# Nanobody substitutions against a RelE/ParE family toxin

The target is a type II toxin-antitoxin system RelE/ParE family toxin from Sandaracinus.

Target sequence: MLRAKLTPRARGELTRITEWWRAERPSAPELVLDELEAALATLTTAPHLGVAYPRARPGTRRFLLTQTRFHVDYAVRGGDLIVLSIWSSLRRHGPRLG

Starting nanobody, numbered sequentially along the chain: QVQLQESGGGLVQAGGSLRLSCAASGRAFSNALIGWFRQAPGKEREFVATVDVRYPPPVYADFVKGRFTLSRDNAKNMVYLQMNSLKPEDTAVYYCGAIGVRIGGEEVKPKSYWGQGTQVTVSS

Structure prediction before any mutation:
Amino acid sequence: MLRAKLTPRARGELTRITEWWRAERPSAPELVLDELEAALATLTTAPHLGVAYPRARPGTRRFLLTQTRFHVDYAVRGGDLIVLSIWSSLRRHGPRLG
Amino acid sequence: QVQLQESGGGLVQAGGSLRLSCAASGRAFSNALIGWFRQAPGKEREFVATVDVRYPPPVYADFVKGRFTLSRDNAKNMVYLQMNSLKPEDTAVYYCGAIGVRIGGEEVKPKSYWGQGTQVTVSS
Repeated sequence: MLRAKLTPRARGELTRITEWWRAERPSAPELVLDELEAALATLTTAPHLGVAYPRARPGTRRFLLTQTRFHVDYAVRGGDLIVLSIWSSLRRHGPRLG
Repeated sequence: QVQLQESGGGLVQAGGSLRLSCAASGRAFSNALIGWFRQAPGKEREFVATVDVRYPPPVYADFVKGRFTLSRDNAKNMVYLQMNSLKPEDTAVYYCGAIGVRIGGEEVKPKSYWGQGTQVTVSS
């Protein structure tokens, strides 16, 4: 079973996304964090479930959080699952990230 | 508290079938990735099949190749593994696991609970 880690970039993105989500979705304020934790539990046991995304970088995989519609970009490095970024392709979904 | 209890293991001839059951109590069933892992002597524990309430299709290890089917009964807090077309290499102790992680600070900490395991032995 792999050990999950977040890069500093992914941690910053998660902080902004969770703050935004709590403000915009008061009925389910923790859903993004809960869904990410469930996804990481899954991916650390079955890391190939994400779609290979070679256009970003070799070895990068992408997993969709189906309820919140955020994507998780990750790679496997030496027994670790490294979350590289967390983002949304939906135009008006999520905070202004930069 | 999370408690997991496996049953249904045993001795079976190659080509045979077994159904494993996992009874979950506490919060393991409502919010956890629940599934089956196995460990053969001298080998590391390996993933077999899992299911998450938020991602309805079960996920299977590649070696399963459609031989095993995982199902879940939320009303009874049960997870089942139907194992068909068993092979001698399937011989192992099978564990029910409730797998979770907690994200805090820069660390992602595993938060997992395991049953005691049930022996499956497939004779040639």

All structures and effects described here are computed, and none has been confirmed by experiment.

## Round 1

With p.Val59Glu+p.Val108Gln, is binding tightened or loosened relative to the parent, the best design so far?

Prediction: Greatly loosened, by the look of it. In the parent, CDR2's Val59 rests on target Leu49, while CDR3's Val108 lies against target Ala4 and Leu40. The variant cannot be placed reliably on the toxin. Both substitutions bring polar groups to nonpolar surfaces, so either could be responsible. The parent stays.

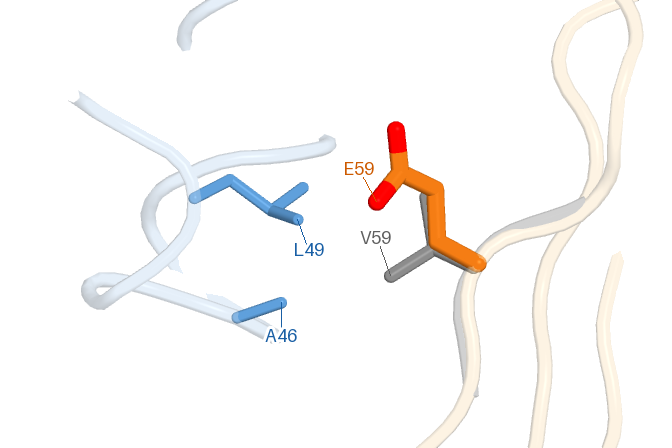
p.Val59Glu near target Ala46 and Leu49, overlaid on the parent's pose, with the old side chain gray, the new one orange and target residues blue. Only one of the repeated predictions is pictured each time, with dashes for its possible hydrogen bonds; the description keeps to bonds found in a majority of the models.

## Round 2

Does p.Arg54His+p.Val108Leu leave the target bound more firmly than the parent does?

Prediction: No, less firmly. Arg54 in CDR2 lies against target Asp34, on an acidic stretch of helix. Histidine is shorter and mostly uncharged, while leucine adds bulk at 108. Either might spoil the fit, but the variant's position is too uncertain to tell. The pair is dropped.

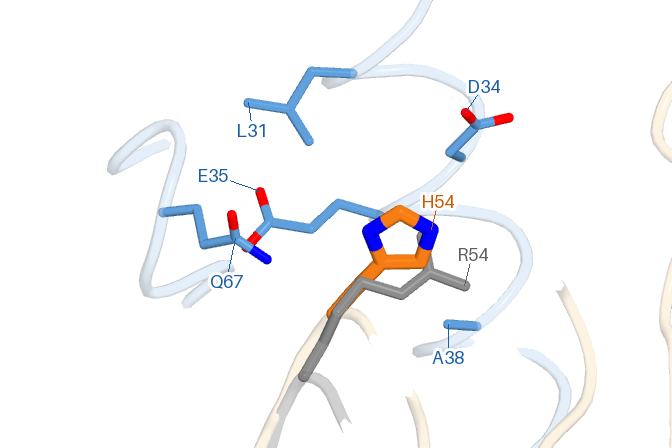
p.Arg54His with target Asp34, Glu35 and Gln67.

## Round 3

Is p.Ile99Phe, in CDR3, a gain, a loss or neutral for binding?

Prediction: Loss. Binder Ile99 touches Met1 at the target's N-terminus, and no dependable arrangement emerges with phenylalanine. Both side chains are hydrophobic, so the trouble may be the ring's size or shape. Isoleucine stays.

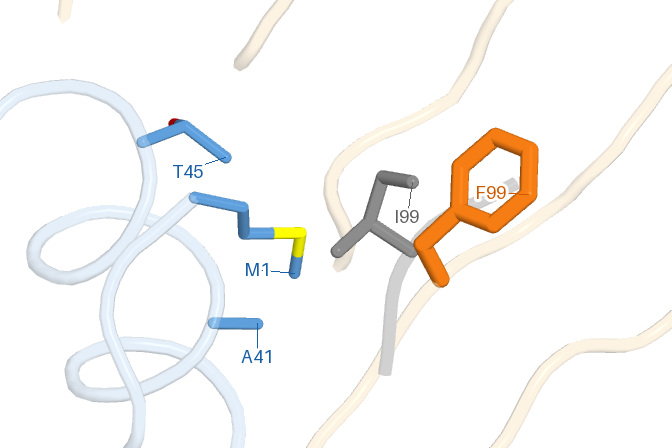
p.Ile99Phe with target Met1, Ala41 and Thr45.

## Round 4

With p.Arg54Gly, is binding tightened or loosened?

Prediction: Loosened, it appears. Glycine removes the side chain that meets target Asp34, and the binding mode becomes uncertain. This lone substitution suggests that arginine's reach or charge is useful, though added loop flexibility could also hurt. Arginine is kept.

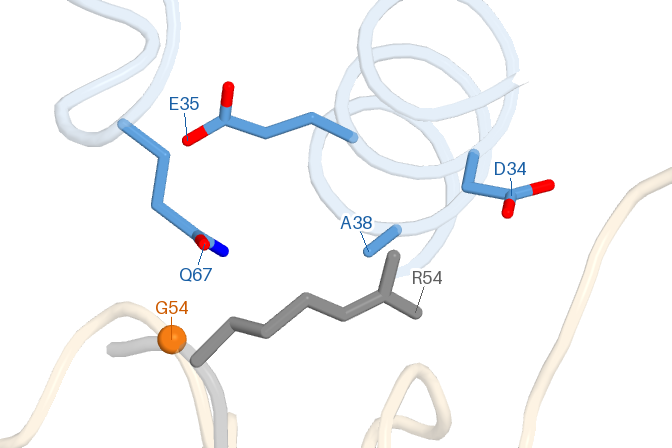
p.Arg54Gly with target Asp34, Glu35 and Ala38.

## Round 5

Would p.Asp52Tyr, in CDR2, hold the target more firmly than the parent does?

Prediction: No, about as firmly. Binder Asp52 only grazes target Ala38 and Thr42. Tyrosine settles against Ala38, but the nanobody's framework residue Phe47 loses contact with target Thr45. The two changes may offset each other. There seems to be room for a ring here, yet the parent stays.

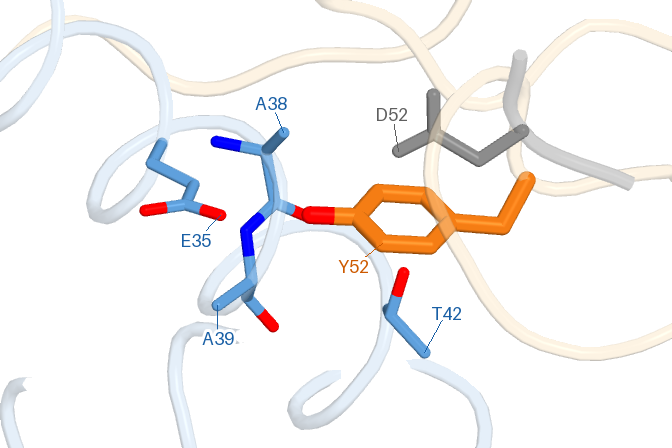
p.Asp52Tyr with target Glu35, Ala38 and Thr42.

## Round 6

How would you label p.Ile103Arg+p.Gly104Ala for binding: gain, loss or neutral?

Prediction: A large loss. Ile103 in CDR3 nestles among the target's helical residues Leu14, Leu33, Leu36, Glu37 and Leu40, with a backbone hydrogen bond to Glu37. Its neighbor Gly104 just brushes target Arg11. The variant has no trustworthy placement. Arginine probably suits this leucine-lined pocket poorly, although alanine could also strain the loop. Neither is kept.

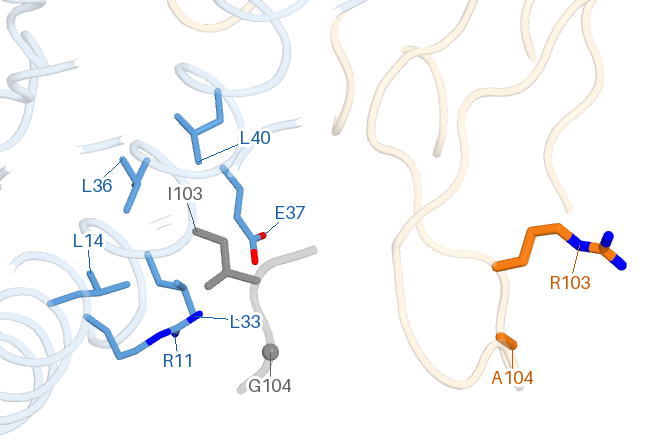
p.Ile103Arg+p.Gly104Ala overlaid on the parent's pose, with target Arg11, Leu14, Leu33, Leu36 and Leu40.

## Round 7

Does p.Asp52His+p.Ile103Glu tighten or loosen binding?

Prediction: It seems to loosen it greatly, and the complex is left ill-defined. Glutamate at 103 would bury a charge among the target's leucines, close to the like-charged Glu37. That makes it a likelier cause than histidine at the lightly engaged position 52, though the two are not separated. The parent stays.

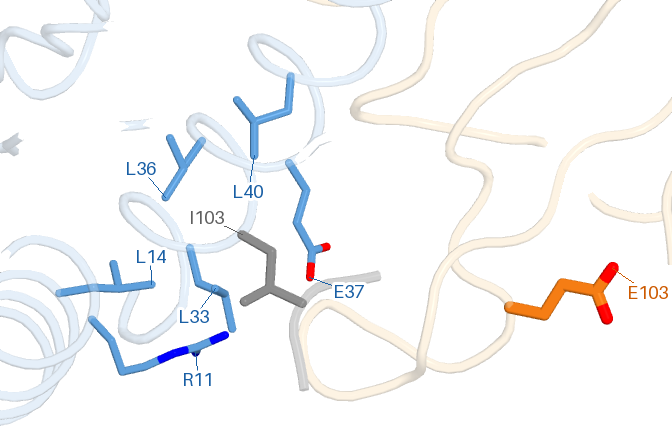
p.Ile103Glu overlaid on the parent's pose, with target Leu14, Leu36, Glu37 and Leu40.

## Round 8

Is the target bound more firmly with p.Val108Gln alone than with the parent?

Prediction: No, far less firmly. Valine fits between Ala4 on a target strand and Leu40 on a target helix, whereas the glutamine variant finds no convincing position. The spot appears to prefer a compact, nonpolar side chain, so valine stays. This substitution could account for round 1 by itself, leaving the effect of p.Val59Glu unknown.

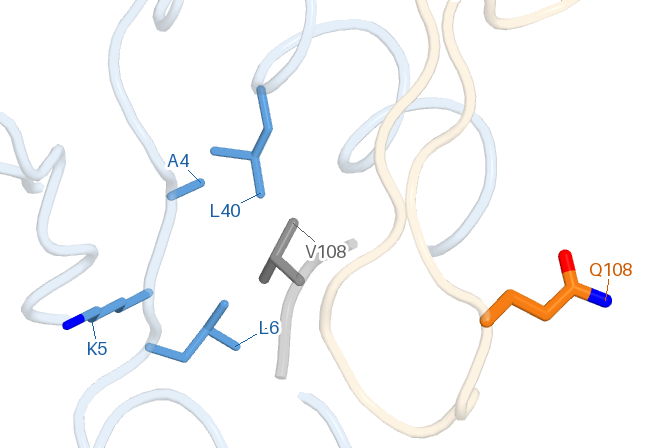
p.Val108Gln overlaid on the parent's pose, with target Ala4, Leu6 and Leu40.

## Round 9

Is p.Arg54Lys+p.Ile103Val a gain, a loss or neutral for binding?

Prediction: Loss. Lysine keeps the positive charge near target Asp34 but lacks arginine's broad guanidinium group. Valine remains hydrophobic but offers the leucine pocket one carbon fewer. With the variant's placement in doubt, neither can be singled out, and both are dropped. Even conservative substitutions can be costly together.

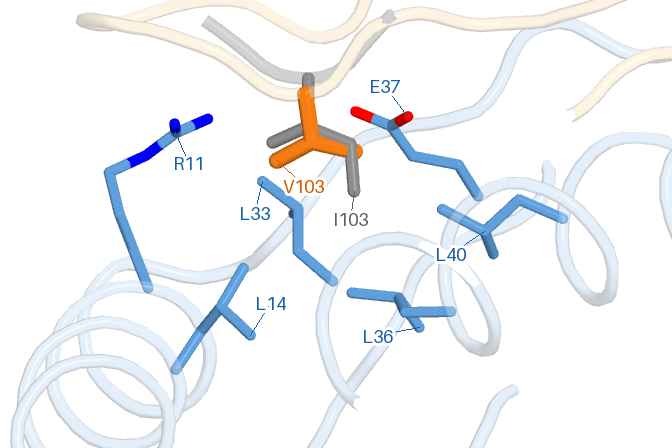
p.Ile103Val with target Leu14, Leu33, Leu36 and Leu40.

## Round 10

With p.Tyr55Trp+p.Val101Lys, is binding tightened or loosened?

Prediction: Greatly loosened, by all appearances. CDR2's Tyr55 hydrogen-bonds to target Glu35 and lies against it and Ala38. CDR3's Val101 sits on target Glu37 and Ala41. Tryptophan gives up the hydroxyl, and lysine puts a long, charged chain into a close contact. Either might disrupt the interface, which can no longer be modelled with confidence. The parent stays.

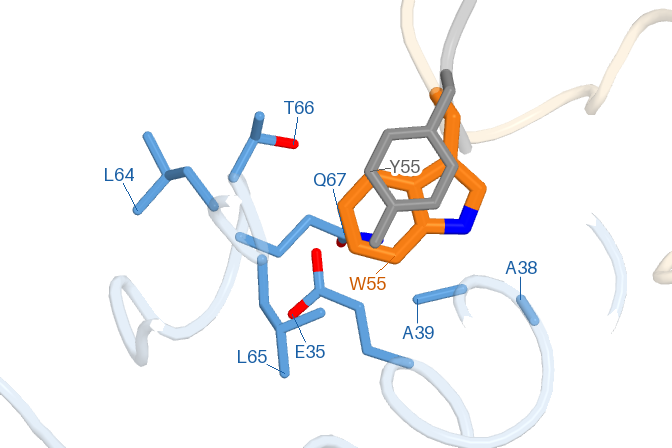
p.Tyr55Trp overlaid on the parent's pose, with target Glu35, Ala38, Thr66 and Gln67.

## Round 11

Would p.Gly105Ala+p.Val108Ser bind the target more firmly than the parent does?

Prediction: No, less firmly. The backbone of CDR3's Gly105 hydrogen-bonds to target Arg11, perhaps using a conformation that alanine disfavors. Serine at 108 offers less nonpolar surface to target Ala4 and Leu40. Both explanations are tentative, since the variant's contacts are unresolved. Neither substitution is kept.

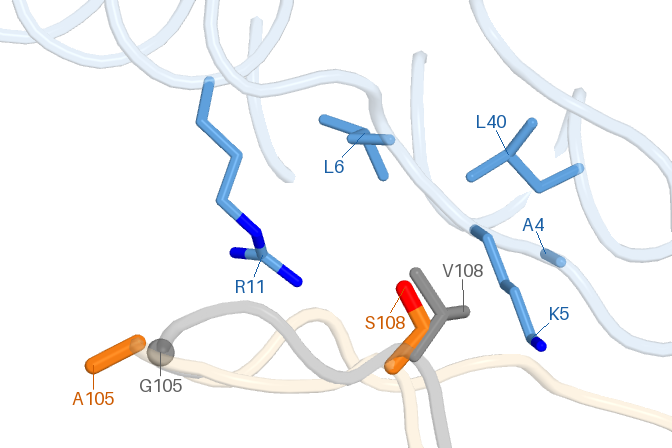
p.Gly105Ala+p.Val108Ser with target Ala4, Arg11 and Leu40.

## Round 12

Which label fits the effect of p.Ile103Thr+p.Gly104Asp on binding: gain, loss or neutral?

Prediction: A large loss. Threonine is branched like isoleucine, but its hydroxyl would face the target's leucines. Aspartate might pair with target Arg11, yet it also removes glycine's backbone freedom. No reliable complex emerges to show which matters more, and the parent stays.

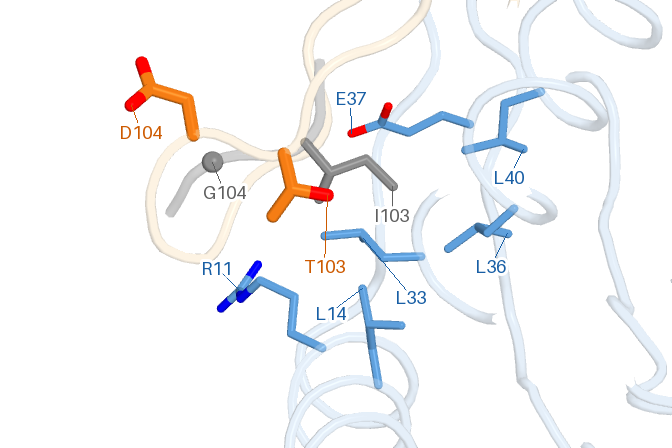
p.Ile103Thr+p.Gly104Asp with target Arg11, Leu14, Leu36 and Leu40.

## Round 13

Does p.Tyr55Phe+p.Ile103Arg tighten or loosen binding?

Prediction: It appears to loosen it, and the nanobody's position is again unclear. Phenylalanine cannot make tyrosine's hydrogen bond to target Glu35, and arginine brings charge to the leucine pocket. Every variant lacking Ile103 has fared worse, which points to that position, although each carries a second substitution. The pair is dropped.

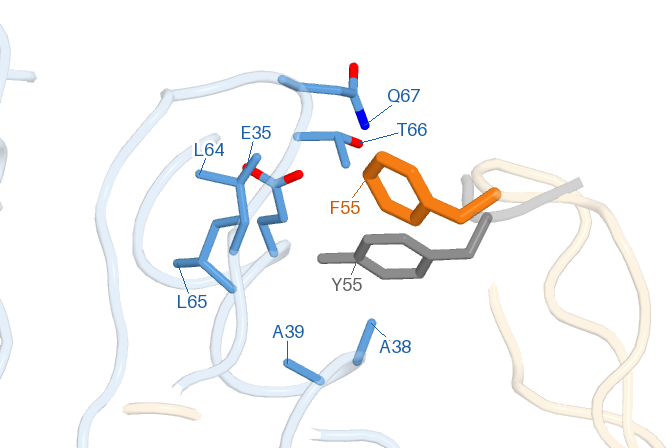
p.Tyr55Phe overlaid on the parent's pose, with target Glu35, Ala38 and Thr66.

## Round 14

Does p.Pro57Arg+p.Pro110Gln leave the target bound more firmly than the parent does?

Prediction: Yes, far more firmly. Neither proline, in CDR2 and CDR3 respectively, makes a consistent target contact, and nor does the new Arg57. Gln110, however, hydrogen-bonds to the backbone of target Leu2 and Ala4 and lies against Arg3 and Ala4. An amide can both donate and accept hydrogen bonds, which suits a strand's exposed edge.

Elsewhere, binder Asp52, Ile99 and Val101 gain contacts with target Ala38, Ala41 and Leu40 respectively, while binder Phe47 leaves Thr45. Gln110 offers the clearest explanation, but removing either proline could reshape a loop. Both substitutions enter the new parent.

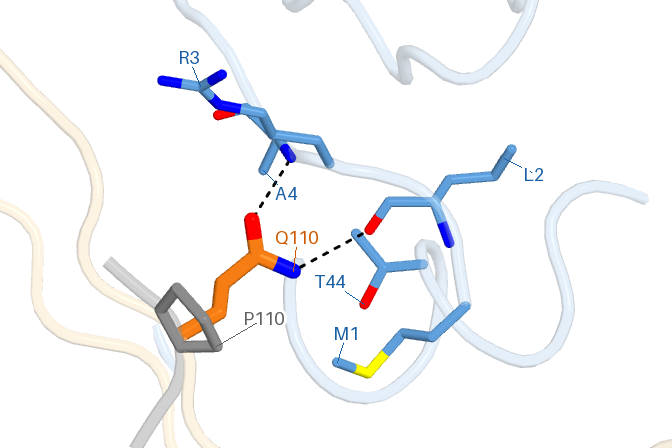
p.Pro110Gln with target Leu2, Arg3 and Ala4.

## Round 15

Is p.Arg54Ser+p.Ile99Thr a gain, a loss or neutral for binding?

Prediction: A large loss. In this parent, Arg54 lies against target Asp34 and forms a salt bridge with Glu37. Serine does neither and merely skims Glu35 and Ala38. Binder Thr99 keeps isoleucine's contacts with target Met1 and Ala41 but loses Thr45. The missing salt bridge and reduced packing may both contribute, and the parent stays.

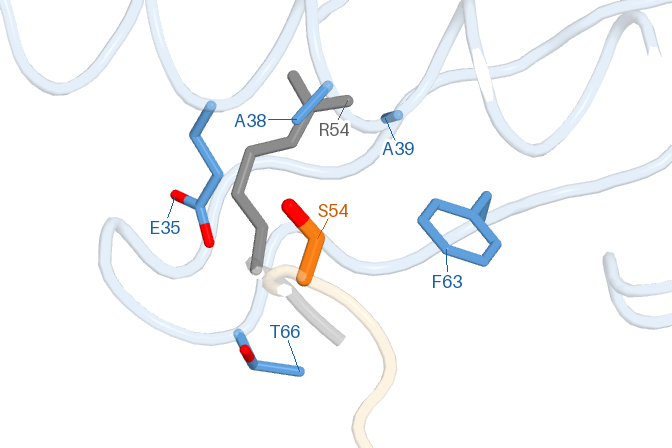
p.Arg54Ser, with the parent overlaid on the variant's pose, near target Glu35, Ala38 and Thr66.

## Round 16

With p.Asp52Trp, is binding tightened or loosened?

Prediction: Tightened, by the look of it. Aspartate rests only on target Ala38, whereas tryptophan spreads across Leu31, Asp34, Glu35 and Ala38. CDR1's Asn31 also comes to touch target Asp34 and hydrogen-bond to its backbone, while binder Tyr55 stops packing against Glu35.

The broad indole probably helps by covering more of the helix. Removing a negative charge may contribute too, but tyrosine did that in round 5 without benefit, albeit in a different parent. Trp52 is carried forward.

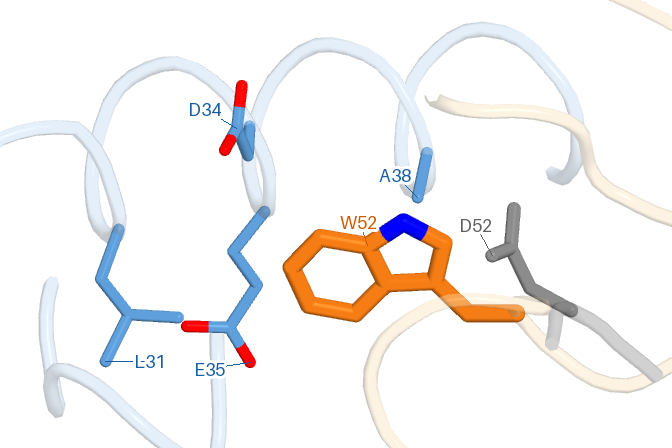
p.Asp52Trp with target Leu31, Asp34, Glu35 and Ala38.

## Round 17

Would p.Leu33Asn+p.Tyr55Asp hold the target more firmly than the parent does?

Prediction: Yes, more firmly. The nanobody's Leu33, in CDR1, lies on target Ala41 and Thr42. Asparagine fits against Ala38 and Ala41 and adds hydrogen bonds to Thr42 and the Ala38 backbone. Tyr55 by now only brushes target Gln67, so there may be little to lose there. Aspartate hydrogen-bonds to Thr66 in that target loop, despite sitting near the like-charged Glu35.

Binder Thr50 also gains contact with target Thr42, and Arg54 makes a backbone hydrogen bond with Gln67. The new polar contacts plausibly outweigh the repulsion, but neither substitution can be credited alone. Both are kept.

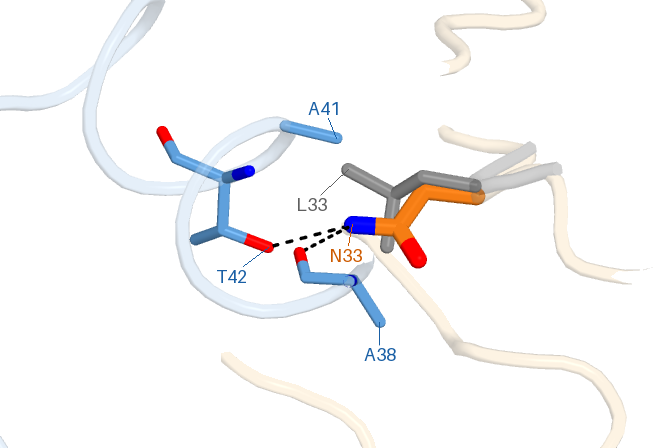
p.Leu33Asn with target Ala38, Ala41 and Thr42.

## What the predictions favor

The best design overall carries p.Leu33Asn+p.Asp52Trp+p.Tyr55Asp+p.Pro57Arg+p.Pro110Gln. It has a confidently modelled interface and is predicted to bind far better than the starting nanobody.

Final sequence: QVQLQESGGGLVQAGGSLRLSCAASGRAFSNANIGWFRQAPGKEREFVATVWVRDPRPVYADFVKGRFTLSRDNAKNMVYLQMNSLKPEDTAVYYCGAIGVRIGGEEVKQKSYWGQGTQVTVSS

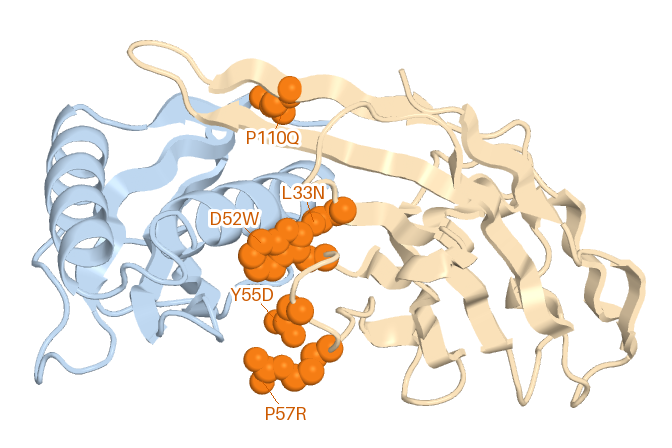
The final complex, with the target pale blue, the nanobody pale orange and side chains that differ from the start as orange spheres.

In CDR3, the predictions favor moderately sized, branched hydrophobic side chains: Ile103 in the target's leucine pocket, Val101 and Ile99 along its helix around Ala41, and Val108 against Ala4. Binder residues 104 to 106 hydrogen-bond to target Arg11 through backbone atoms, so the two glycines seem worth preserving. At 110, the favored design has an amide that reaches the backbone of the target's N-terminal strand.

In CDR2, the predictions favor a broad aromatic at 52 and arginine at 54, which in the final model forms a salt bridge with target Asp34. Polar side chains at 33, 55 and 57 supply hydrogen bonds to target Thr42 and Thr66, though their individual worth is untested. Binder Phe37, Phe47 and Val59 provide nonpolar cover around target Thr45, Ala46 and Leu49.

The predictions argue most directly against glutamine at 108, phenylalanine at 99 and glycine at 54. On the evidence of paired substitutions, they also discourage charged, polar or smaller replacements for Ile103.